User: What is the target?

Model: It is shikimate kinase from Rhodocytophaga, possibly just one domain of the protein.

User: Here are the sequences.

Target: MRIYLVGMPGSGKSTMGKALARLLQYTFIDLDDRIISQEGMSIAQIFEQKGENYFREAEKQALQATFEEQNILVATGGGTPCFFDNMEQINAQGTSIFLNIPLKQIAGRLSPEKNKKIIRPLFDGKSEEQIKESLQLMWEKRFPFYKQAHLHITSPQTKPEKVMEMLLKTNY

Starting nanobody: QVQLVESGGGLVQPGGRLRLSCAASGFTSYIELTQWYRQSPGTERELVAAIFSFPGGTDYGDSVKGRFTISRDNAKTTVYLEMNSLKPEDTATYYCSAIAGAGYYWGRGTQVTVSS

A model of the two together, with the target as the first chain:
């Protein structure tokens, strides 16, 4: 079986993906790491040296290569589902899981410190609110792709064992 | 270290033009969203423009639509704000911010002053 995690940056795709892959005894794949390995440079260097169009083609090719593998769990990039027919192919070739964590929770995870220190005074006190507003803009554009996932996880407290139980019930 | 550095601010007459730059350095993840905000003394921060990493990926505040353009260079490490037909009410400190990987980042700002 092939399992694909989709969701916003900060939704916990890598953390959940590793735990779930361990429970299933699947190979965990970070799609960005595959792209880095194939290109021999960081994602930032790919954008700098070759541009976004090149990166998105490399991402599509890396994703398509996973369709030849079995017993894998793939953490996709936040934008992966939104380009080409990638979300359609994910759903045709495997089982997709949308980590639909509330934007407020994601904003808390993206803050520099959980202790609520204000490192840059221009974002004092309201840094989580500012992050949430930025996430809302991105969400409105990406949600139509993420919502197509087969399974949706909405609670940040959902344990990997529960997700595995859901997967086994939906896989005929 | 991850940094965002704004530049290109200054004093300009009404009707003038400026180009702001937001230079990103030290990032190891691609930048999913870059935004320009502005703030005048005694006011709340206002979204000016946003550029996303996906198709159709720009958005603008209502007060700047048609006058300002956000763009990225071919290297994708610098984001620009082209400001045309500048008005006194555009006077503010302009900040860039970014979401990249699991982090949220912002710069220290650059001052734009539009006065006759």
């Amino acid at each position: 079986m092939r399992i694909y995690l989709v969701g916003m940056p900060g939704s916990g795709k890598s953390t959940m993906g590793k735990a779930l892959a361990r429970l299933l005894q699947y190979t965990f794949i970070d799609l960005d790491d595959r792209i880095i390995s194939q290109e021999g440079m960081s994602i930032a260097q790919i954008f700098e040296q070759k541009g976004e169009n090149y990166f998105r083609e490399a991402e599509k090719q890396a994703l398509q290569a996973t369709f030849e593998e079995q017993n894998i769990l793939v953490a996709t990039g936040g934008g992966t589902p939104c380009f080409f027919d990638n979300m359609e192919q994910i759903n045709a070739q495997g089982t997709s899981i949308f980590l639909n964590i509330p934007l407020k929770q994601i904003a808390g995870r993206l803050s520099p410190e959980k202790n609520k220190k204000i490192i840059r005074p221009l974002f004092d006190g309201k840094s989580e609110e500012q992050i949430k507003e930025s996430l809302q803009l991105m969400w409105e554009k990406r949600f139509p792709f993420y919502k197509q996932a087969h399974l949706h996880i909405t609670s940040p407290q959902t344990k990997p064992e529960k997700v595995m139980e859901m997967l086994l019930k939906t896989n005929y | 270290q991850v940094q965002l550095v704004e530049s290109g601010g200054g004093l300009v007459q009404p009707g003038g033009r400026l180009r702001l730059s937001c230079a990103a350095s030290g990032f190891t993840s691609y930048i999913e969203l870059t935004q320009w905000y502005r703030q005048s003394p005694g006011t709340e921060r206002e979204l000016v423009a946003a550029i996303f990493s996906f198709p159709g990926g720009t958005d603008y505040g209502d007060s700047v639509k048609g006058r300002f353009t956000i763009s990225r260079d071919n290297a994708k490490t610098t984001v620009y704000l082209e400001m045309n037909s500048l008005k006194p009410e555009d006077t503010a400190t302009y900040y860039c911010s970014a979401i990249a990987g699991a982090g949220y980042y912002w710069g220290r700002g650059t001052q734009v002053t539009v006065s006759s």

Where is the site?

Model: It spans target helices, including those bearing Phe47, Arg56 and Met138, and loops around Pro9 and Arg120. Numbering runs sequentially along each chain, without an antibody scheme. All structures and outcomes here are computed predictions, untested by experiment.

User: What does I99S do? The nanobody's Ile99, in CDR3, rests against the target's Pro9, Ser134, Leu135 and Met138.

Model: The modelled interface deteriorates relative to the starting design, which remains the best design so far. The variant has no reliable placement on the target. Serine is probably too small and polar for this largely hydrophobic patch.

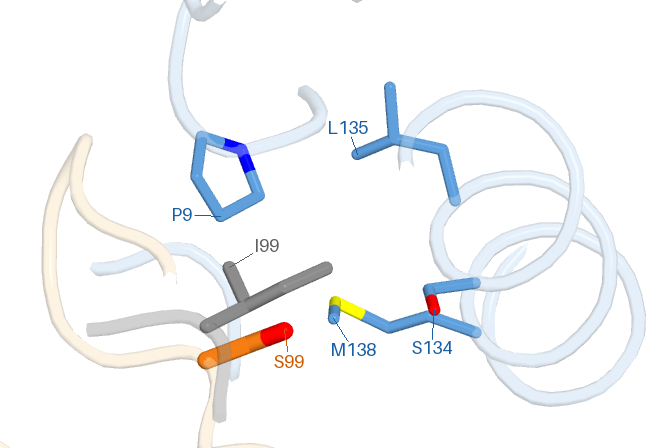
The I99S edit beside target Pro9, Ser134, Leu135 and Met138, with the old side chain gray, the new one orange and target residues blue. Each close-up shows one of several predicted models, with close polar atoms joined by dashes; the text counts only contacts that most of the models share.

User: And G103A? Gly103, also in CDR3, only grazes the target's Leu110.

Model: The modelled interface is essentially unchanged, so the edit is not kept. Alanine brushes target Leu110, Asn115 and Ile118, while the nanobody's Trp106 loses target Arg120. An extra methyl group seems to add little here.

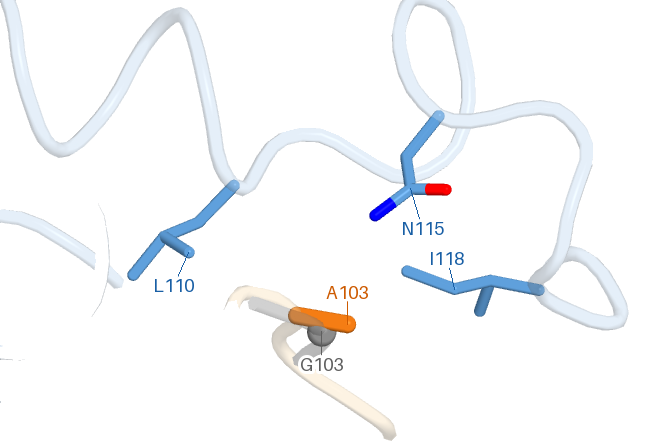
The G103A edit with target Leu110, Asn115 and Ile118.

User: In CDR1, Leu33 lies against target Ser134 and Met138. How does L33F fare?

Model: It improves the modelled interface and becomes the best design so far. Phenylalanine touches the same residues, perhaps covering them more fully with its broad ring. Elsewhere, the nanobody's Phe54 gains target Cys82, and its Glu44 loses a salt bridge to target Lys126.

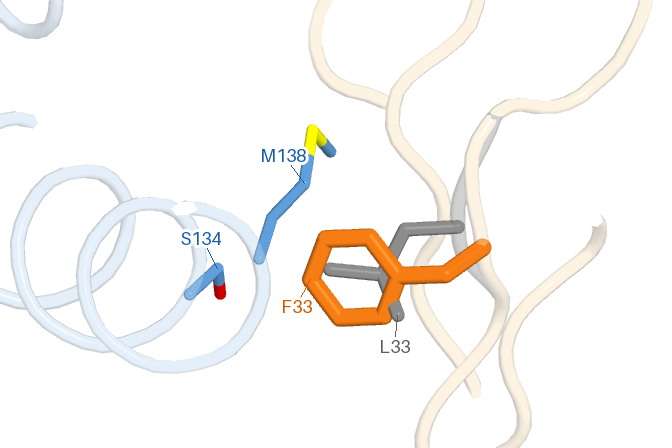
The L33F edit with target Ser134 and Met138.

User: What about Y30D? Tyr30 in CDR1 nestles against target Ile43, Phe47, Phe55 and Arg56.

Model: The modelled interface deteriorates sharply, and Tyr30 stays. The predictions no longer settle on a docked arrangement. Aspartate could in principle pair with the arginine, but it likely leaves the hydrophobic cluster uncovered and is costly to bury.

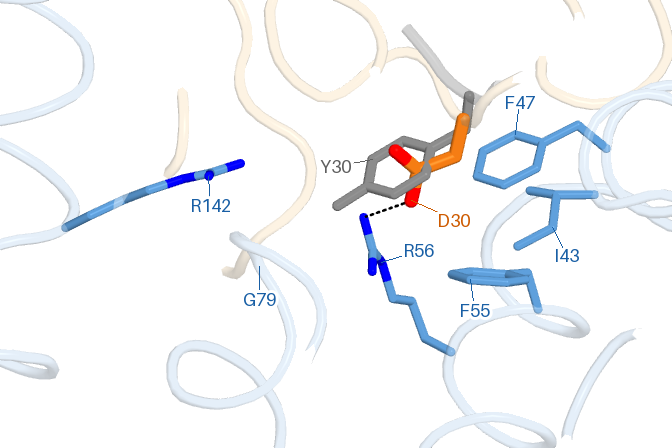
The Y30D edit with target Ile43, Phe47, Phe55 and Arg56 among its neighbours.

User: Phe54 in CDR2 contacts target Cys82, Phe83 and Arg142. What happens with F54G?

Model: The modelled interface improves, making this the best design so far. Glycine only skims target Glu52 and Phe83, but the nanobody's Ser53 gains a hydrogen bond to that glutamate, and its Arg45 a salt bridge to target Glu133. Less bulk or a more flexible backbone may let the loop settle better.

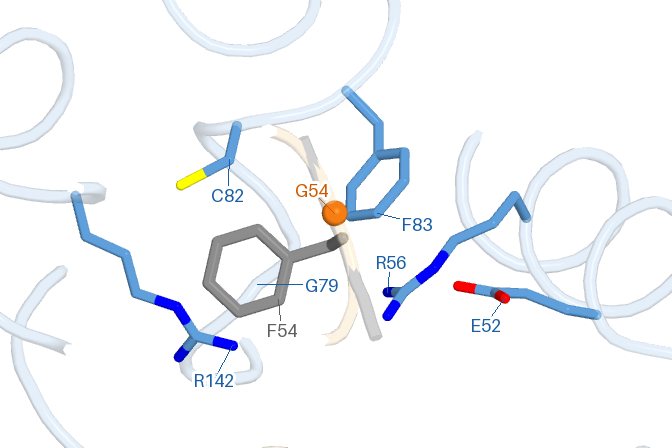
The F54G edit with nearby target residues including Glu52, Cys82, Phe83 and Arg142.

User: The nanobody's Phe33 now touches target Ser134, Leu137 and Met138. What does the reversal F33L give?

Model: With leucine back, the modelled interface deteriorates, so Phe33 is retained. Leucine keeps Ser134 and Met138 but misses Leu137, and the nanobody's Arg45 and Tyr104 lose hydrogen bonds to target Gln130. The ring's reach along this helix appears to matter.

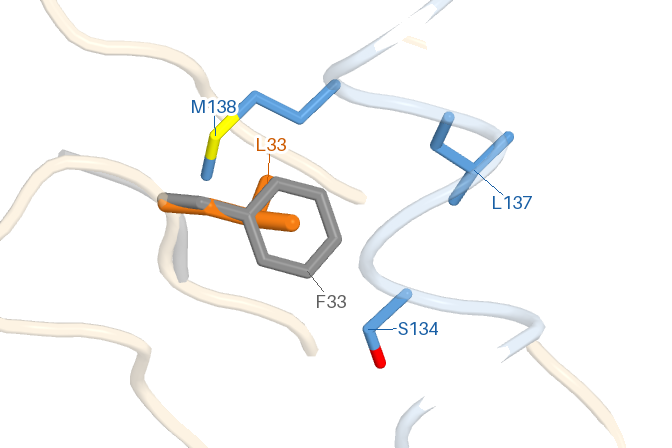
The F33L edit with target Ser134, Leu137 and Met138.

User: How about F52T? Phe52 in CDR2 leans on target Leu137, Met138 and Lys141.

Model: This variant improves the modelled interface and takes over as the best design so far. Threonine keeps Met138 and Lys141. The nanobody's Asp59 picks up Leu137, its Glu32 reaches Met138, and its Thr58 makes a backbone hydrogen bond to Lys141. A smaller side chain may let CDR2 approach the helix, apparently outweighing lost salt bridges from nanobody Arg45 and Lys76.

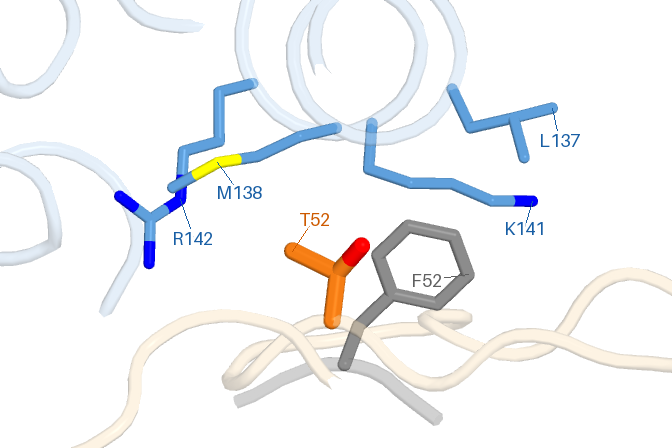
The F52T edit with target Leu137, Met138, Lys141 and Arg142.

User: Tyr104 in CDR3 hydrogen-bonds to target Gln130 and Ser134 and sits against Ile131 and Ser134. What comes of Y104T?

Model: A large deterioration of the modelled interface, so the edit is dropped. Threonine touches target Leu110 and Ile131 but makes neither hydrogen bond, and the nanobody's Glu32 and Thr52 lose target Met138. Its hydroxyl probably sits too close to the backbone to replace tyrosine's.

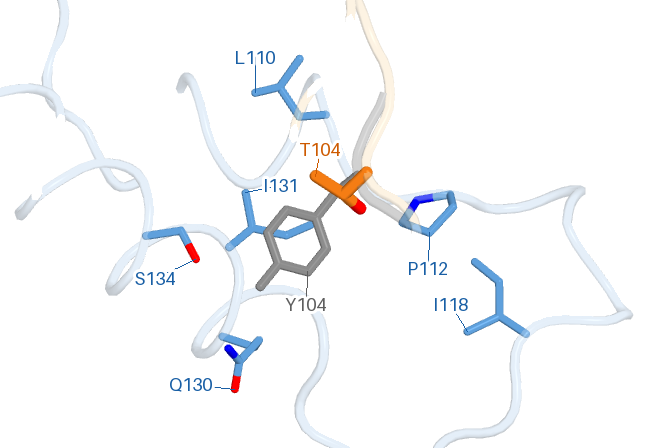
The Y104T edit with target residues including Leu110, Gln130, Ile131 and Ser134.

User: What about F27L/G103R? Phe27 in CDR1 has only glancing contact with target Ala44, as does Gly103 in CDR3 with target Leu110 and Asn115.

Model: Together they improve the modelled interface, and both carry forward in the best design so far. Leu27 still just brushes Ala44, and Arg103 Leu110. The gains lie elsewhere: the nanobody's Ile99 meets Leu110, its Tyr104 forms a backbone-to-backbone hydrogen bond with that residue, and its Trp106 meets target Arg120. CDR3 may be seated better, but neither edit can be credited alone.

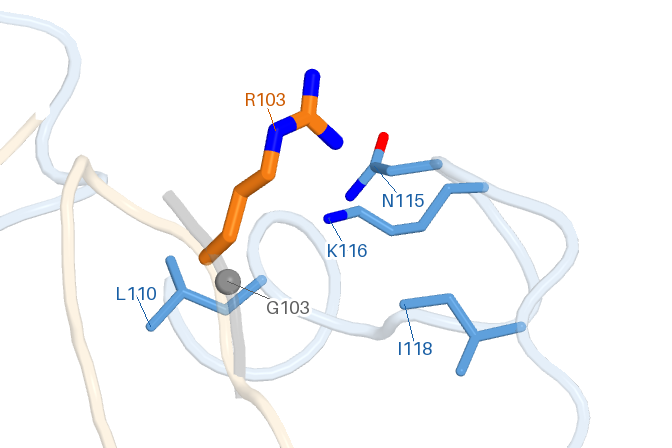
The G103R edit with target Leu110, Asn115, Lys116 and Ile118.

User: The nanobody's Ile99 now sits among target Pro9, Leu110 and Leu135. What does I99E do?

Model: The modelled interface deteriorates severely, and isoleucine stays. No dependable pose emerges. Burying a carboxylate among these hydrocarbon side chains is likely costly, and the serine result also suggests a need for hydrophobic bulk.

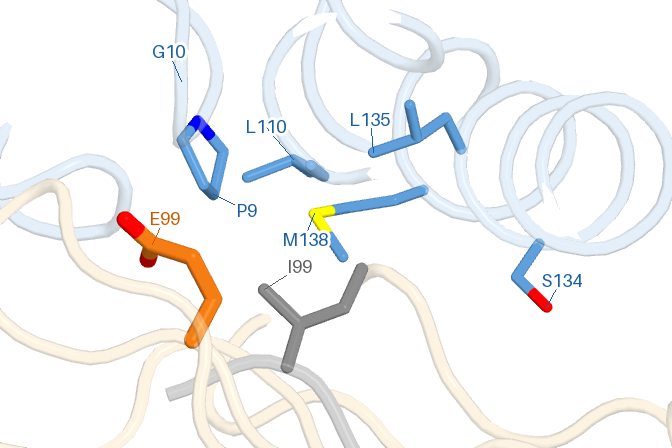
The I99E edit with target residues including Pro9, Leu110 and Leu135.

User: And F33L in this background, where the nanobody's Phe33 still covers target Ser134, Leu137 and Met138?

Model: Here the modelled interface deteriorates greatly, so Phe33 remains. Leucine holds only Ser134, and the backbone hydrogen bond from nanobody Thr58 to target Lys141 disappears, though nanobody Tyr37 gains a hydrogen bond to Ser134. With position 52 now smaller, the ring at 33 may be harder to spare.

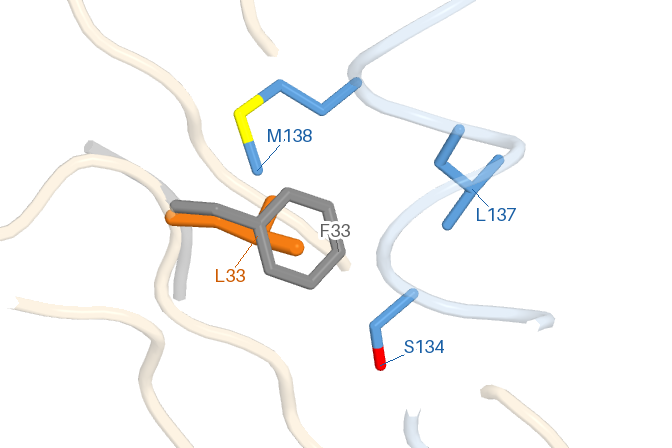
The F33L edit beside target Ser134, Leu137 and Met138.

User: Pro55 in CDR2 presses against target Cys82 and Phe145. How does P55D turn out?

Model: It is set aside because the modelled interface deteriorates. Aspartate finds no lasting contact, and the nanobody's Gly56 loses its backbone hydrogen bond to target Lys141. Proline probably supplies both a nonpolar surface and a useful loop shape.

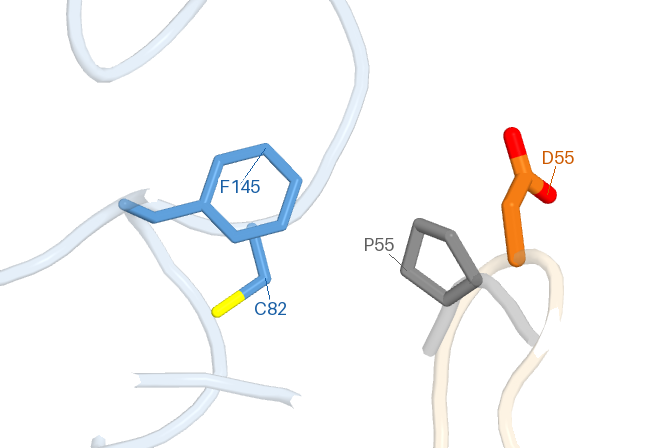
The P55D edit with target Cys82 and Phe145.

User: What of T28N/G54F? Thr28 in CDR1 lightly touches target Ile43 and Ala44, and Gly54 in CDR2 grazes target Phe83.

Model: The modelled interface deteriorates, and neither edit is kept. Asn28 skims target Ser42, Ile43 and Ala44, while Phe54 settles against target Cys82 and Phe145. However, hydrogen bonds from nanobody Ser53 to target Glu52 and from nanobody Gly56 to target Lys141 are lost. That fits the earlier preference for glycine at 54, although T28N may contribute.

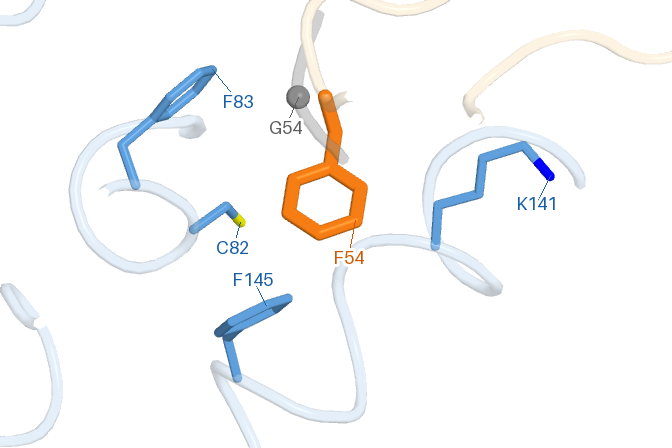
The G54F edit with target Cys82, Phe83, Lys141 and Phe145.

User: Tyr105 in CDR3 has no persistent contact with the target. What does Y105L do?

Model: The modelled interface holds about level, and the edit is not adopted. Leucine does not engage the target either. Nanobody Ile99 and Tyr104 lose their contacts with target Leu110, while nanobody Tyr37 gains a hydrogen bond to target Gln130, shifts that seem to matter little overall.

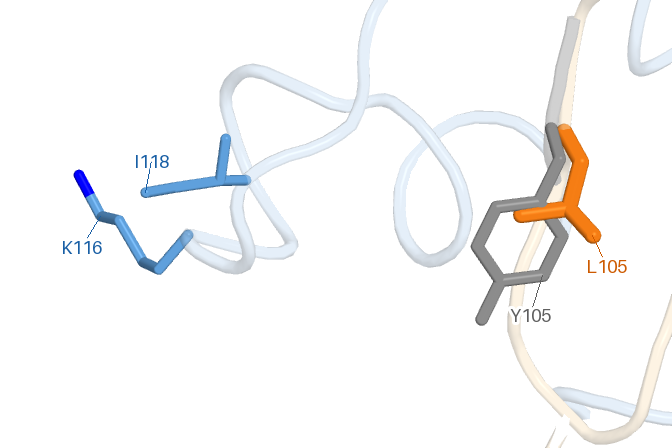
The Y105L edit with target Lys116 and Ile118.

User: And Y105D, at the same position?

Model: There is no appreciable change in the modelled interface, so Tyr105 stays. Aspartate also lacks a stable partner. Nanobody Arg45 gains target Phe123, and nanobody Tyr104 loses its packing against target Ser134. Position 105 likely tolerates such different side chains because it makes no steady contact.

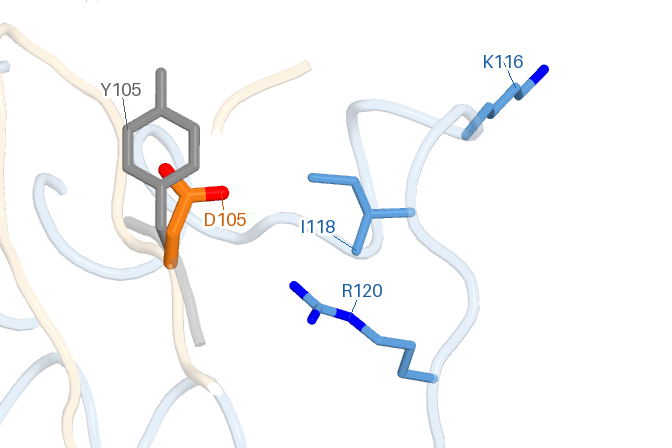
The Y105D edit with target Lys116, Ile118 and Arg120.

User: The nanobody's Tyr104 lies against target Ile131 and Ser134, hydrogen-bonds to Gln130 and Ser134, and pairs its backbone with Leu110's. What happens with Y104L?

Model: The modelled interface deteriorates markedly, and tyrosine is kept. Leucine retains only Ile131, with all those hydrogen bonds gone. Since neither leucine nor threonine substitutes, the position seems to need both the ring and its far-reaching hydroxyl.

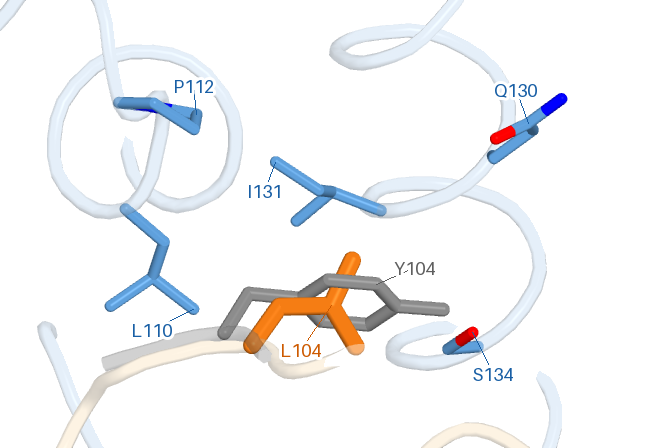
The Y104L edit with target Leu110, Pro112, Gln130, Ile131 and Ser134.

User: Which design is best overall?

Model: The one carrying F27L/L33F/F52T/F54G/G103R. Its modelled interface is greatly improved over the start and is predicted with confidence.

Final nanobody: QVQLVESGGGLVQPGGRLRLSCAASGLTSYIEFTQWYRQSPGTERELVAAITSGPGGTDYGDSVKGRFTISRDNAKTTVYLEMNSLKPEDTATYYCSAIAGARYYWGRGTQVTVSS

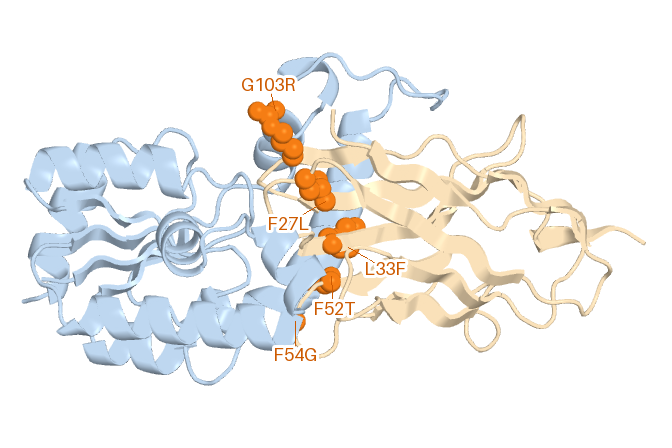
The whole final complex, with the target pale blue, the nanobody pale orange and side chains that differ from the start as orange spheres.

User: What does this target want from a binder?

Model: The predictions favor aromatic or hydrophobic side chains at several nanobody positions. Tyr30 covers the target's Ile43, Phe47 and Phe55. Phe33 spans the target helix at Ser134, Leu137 and Met138, and Ile99 fills the patch formed by target Pro9, Leu110 and Leu135. Tyr104 combines packing against target Ile131 with hydrogen bonds to Gln130 and Ser134.

In CDR2 they favor compact residues: Thr52, Gly54 and Pro55, with the nearby backbone hydrogen-bonding to target Lys141. Salt bridges link nanobody Glu32, Asp59 and Arg72 to target Arg142, Lys141 and Glu52 respectively, though no edit probes them. Nanobody Leu27 and Arg103 are supported only as a pair, and position 105 appears permissive.

On the nanobody, the predictions argue against acidic residues at 30, 55 and 99, serine at 99, smaller replacements for the rings at 33 and 104, and bulky phenylalanines at 52 and 54.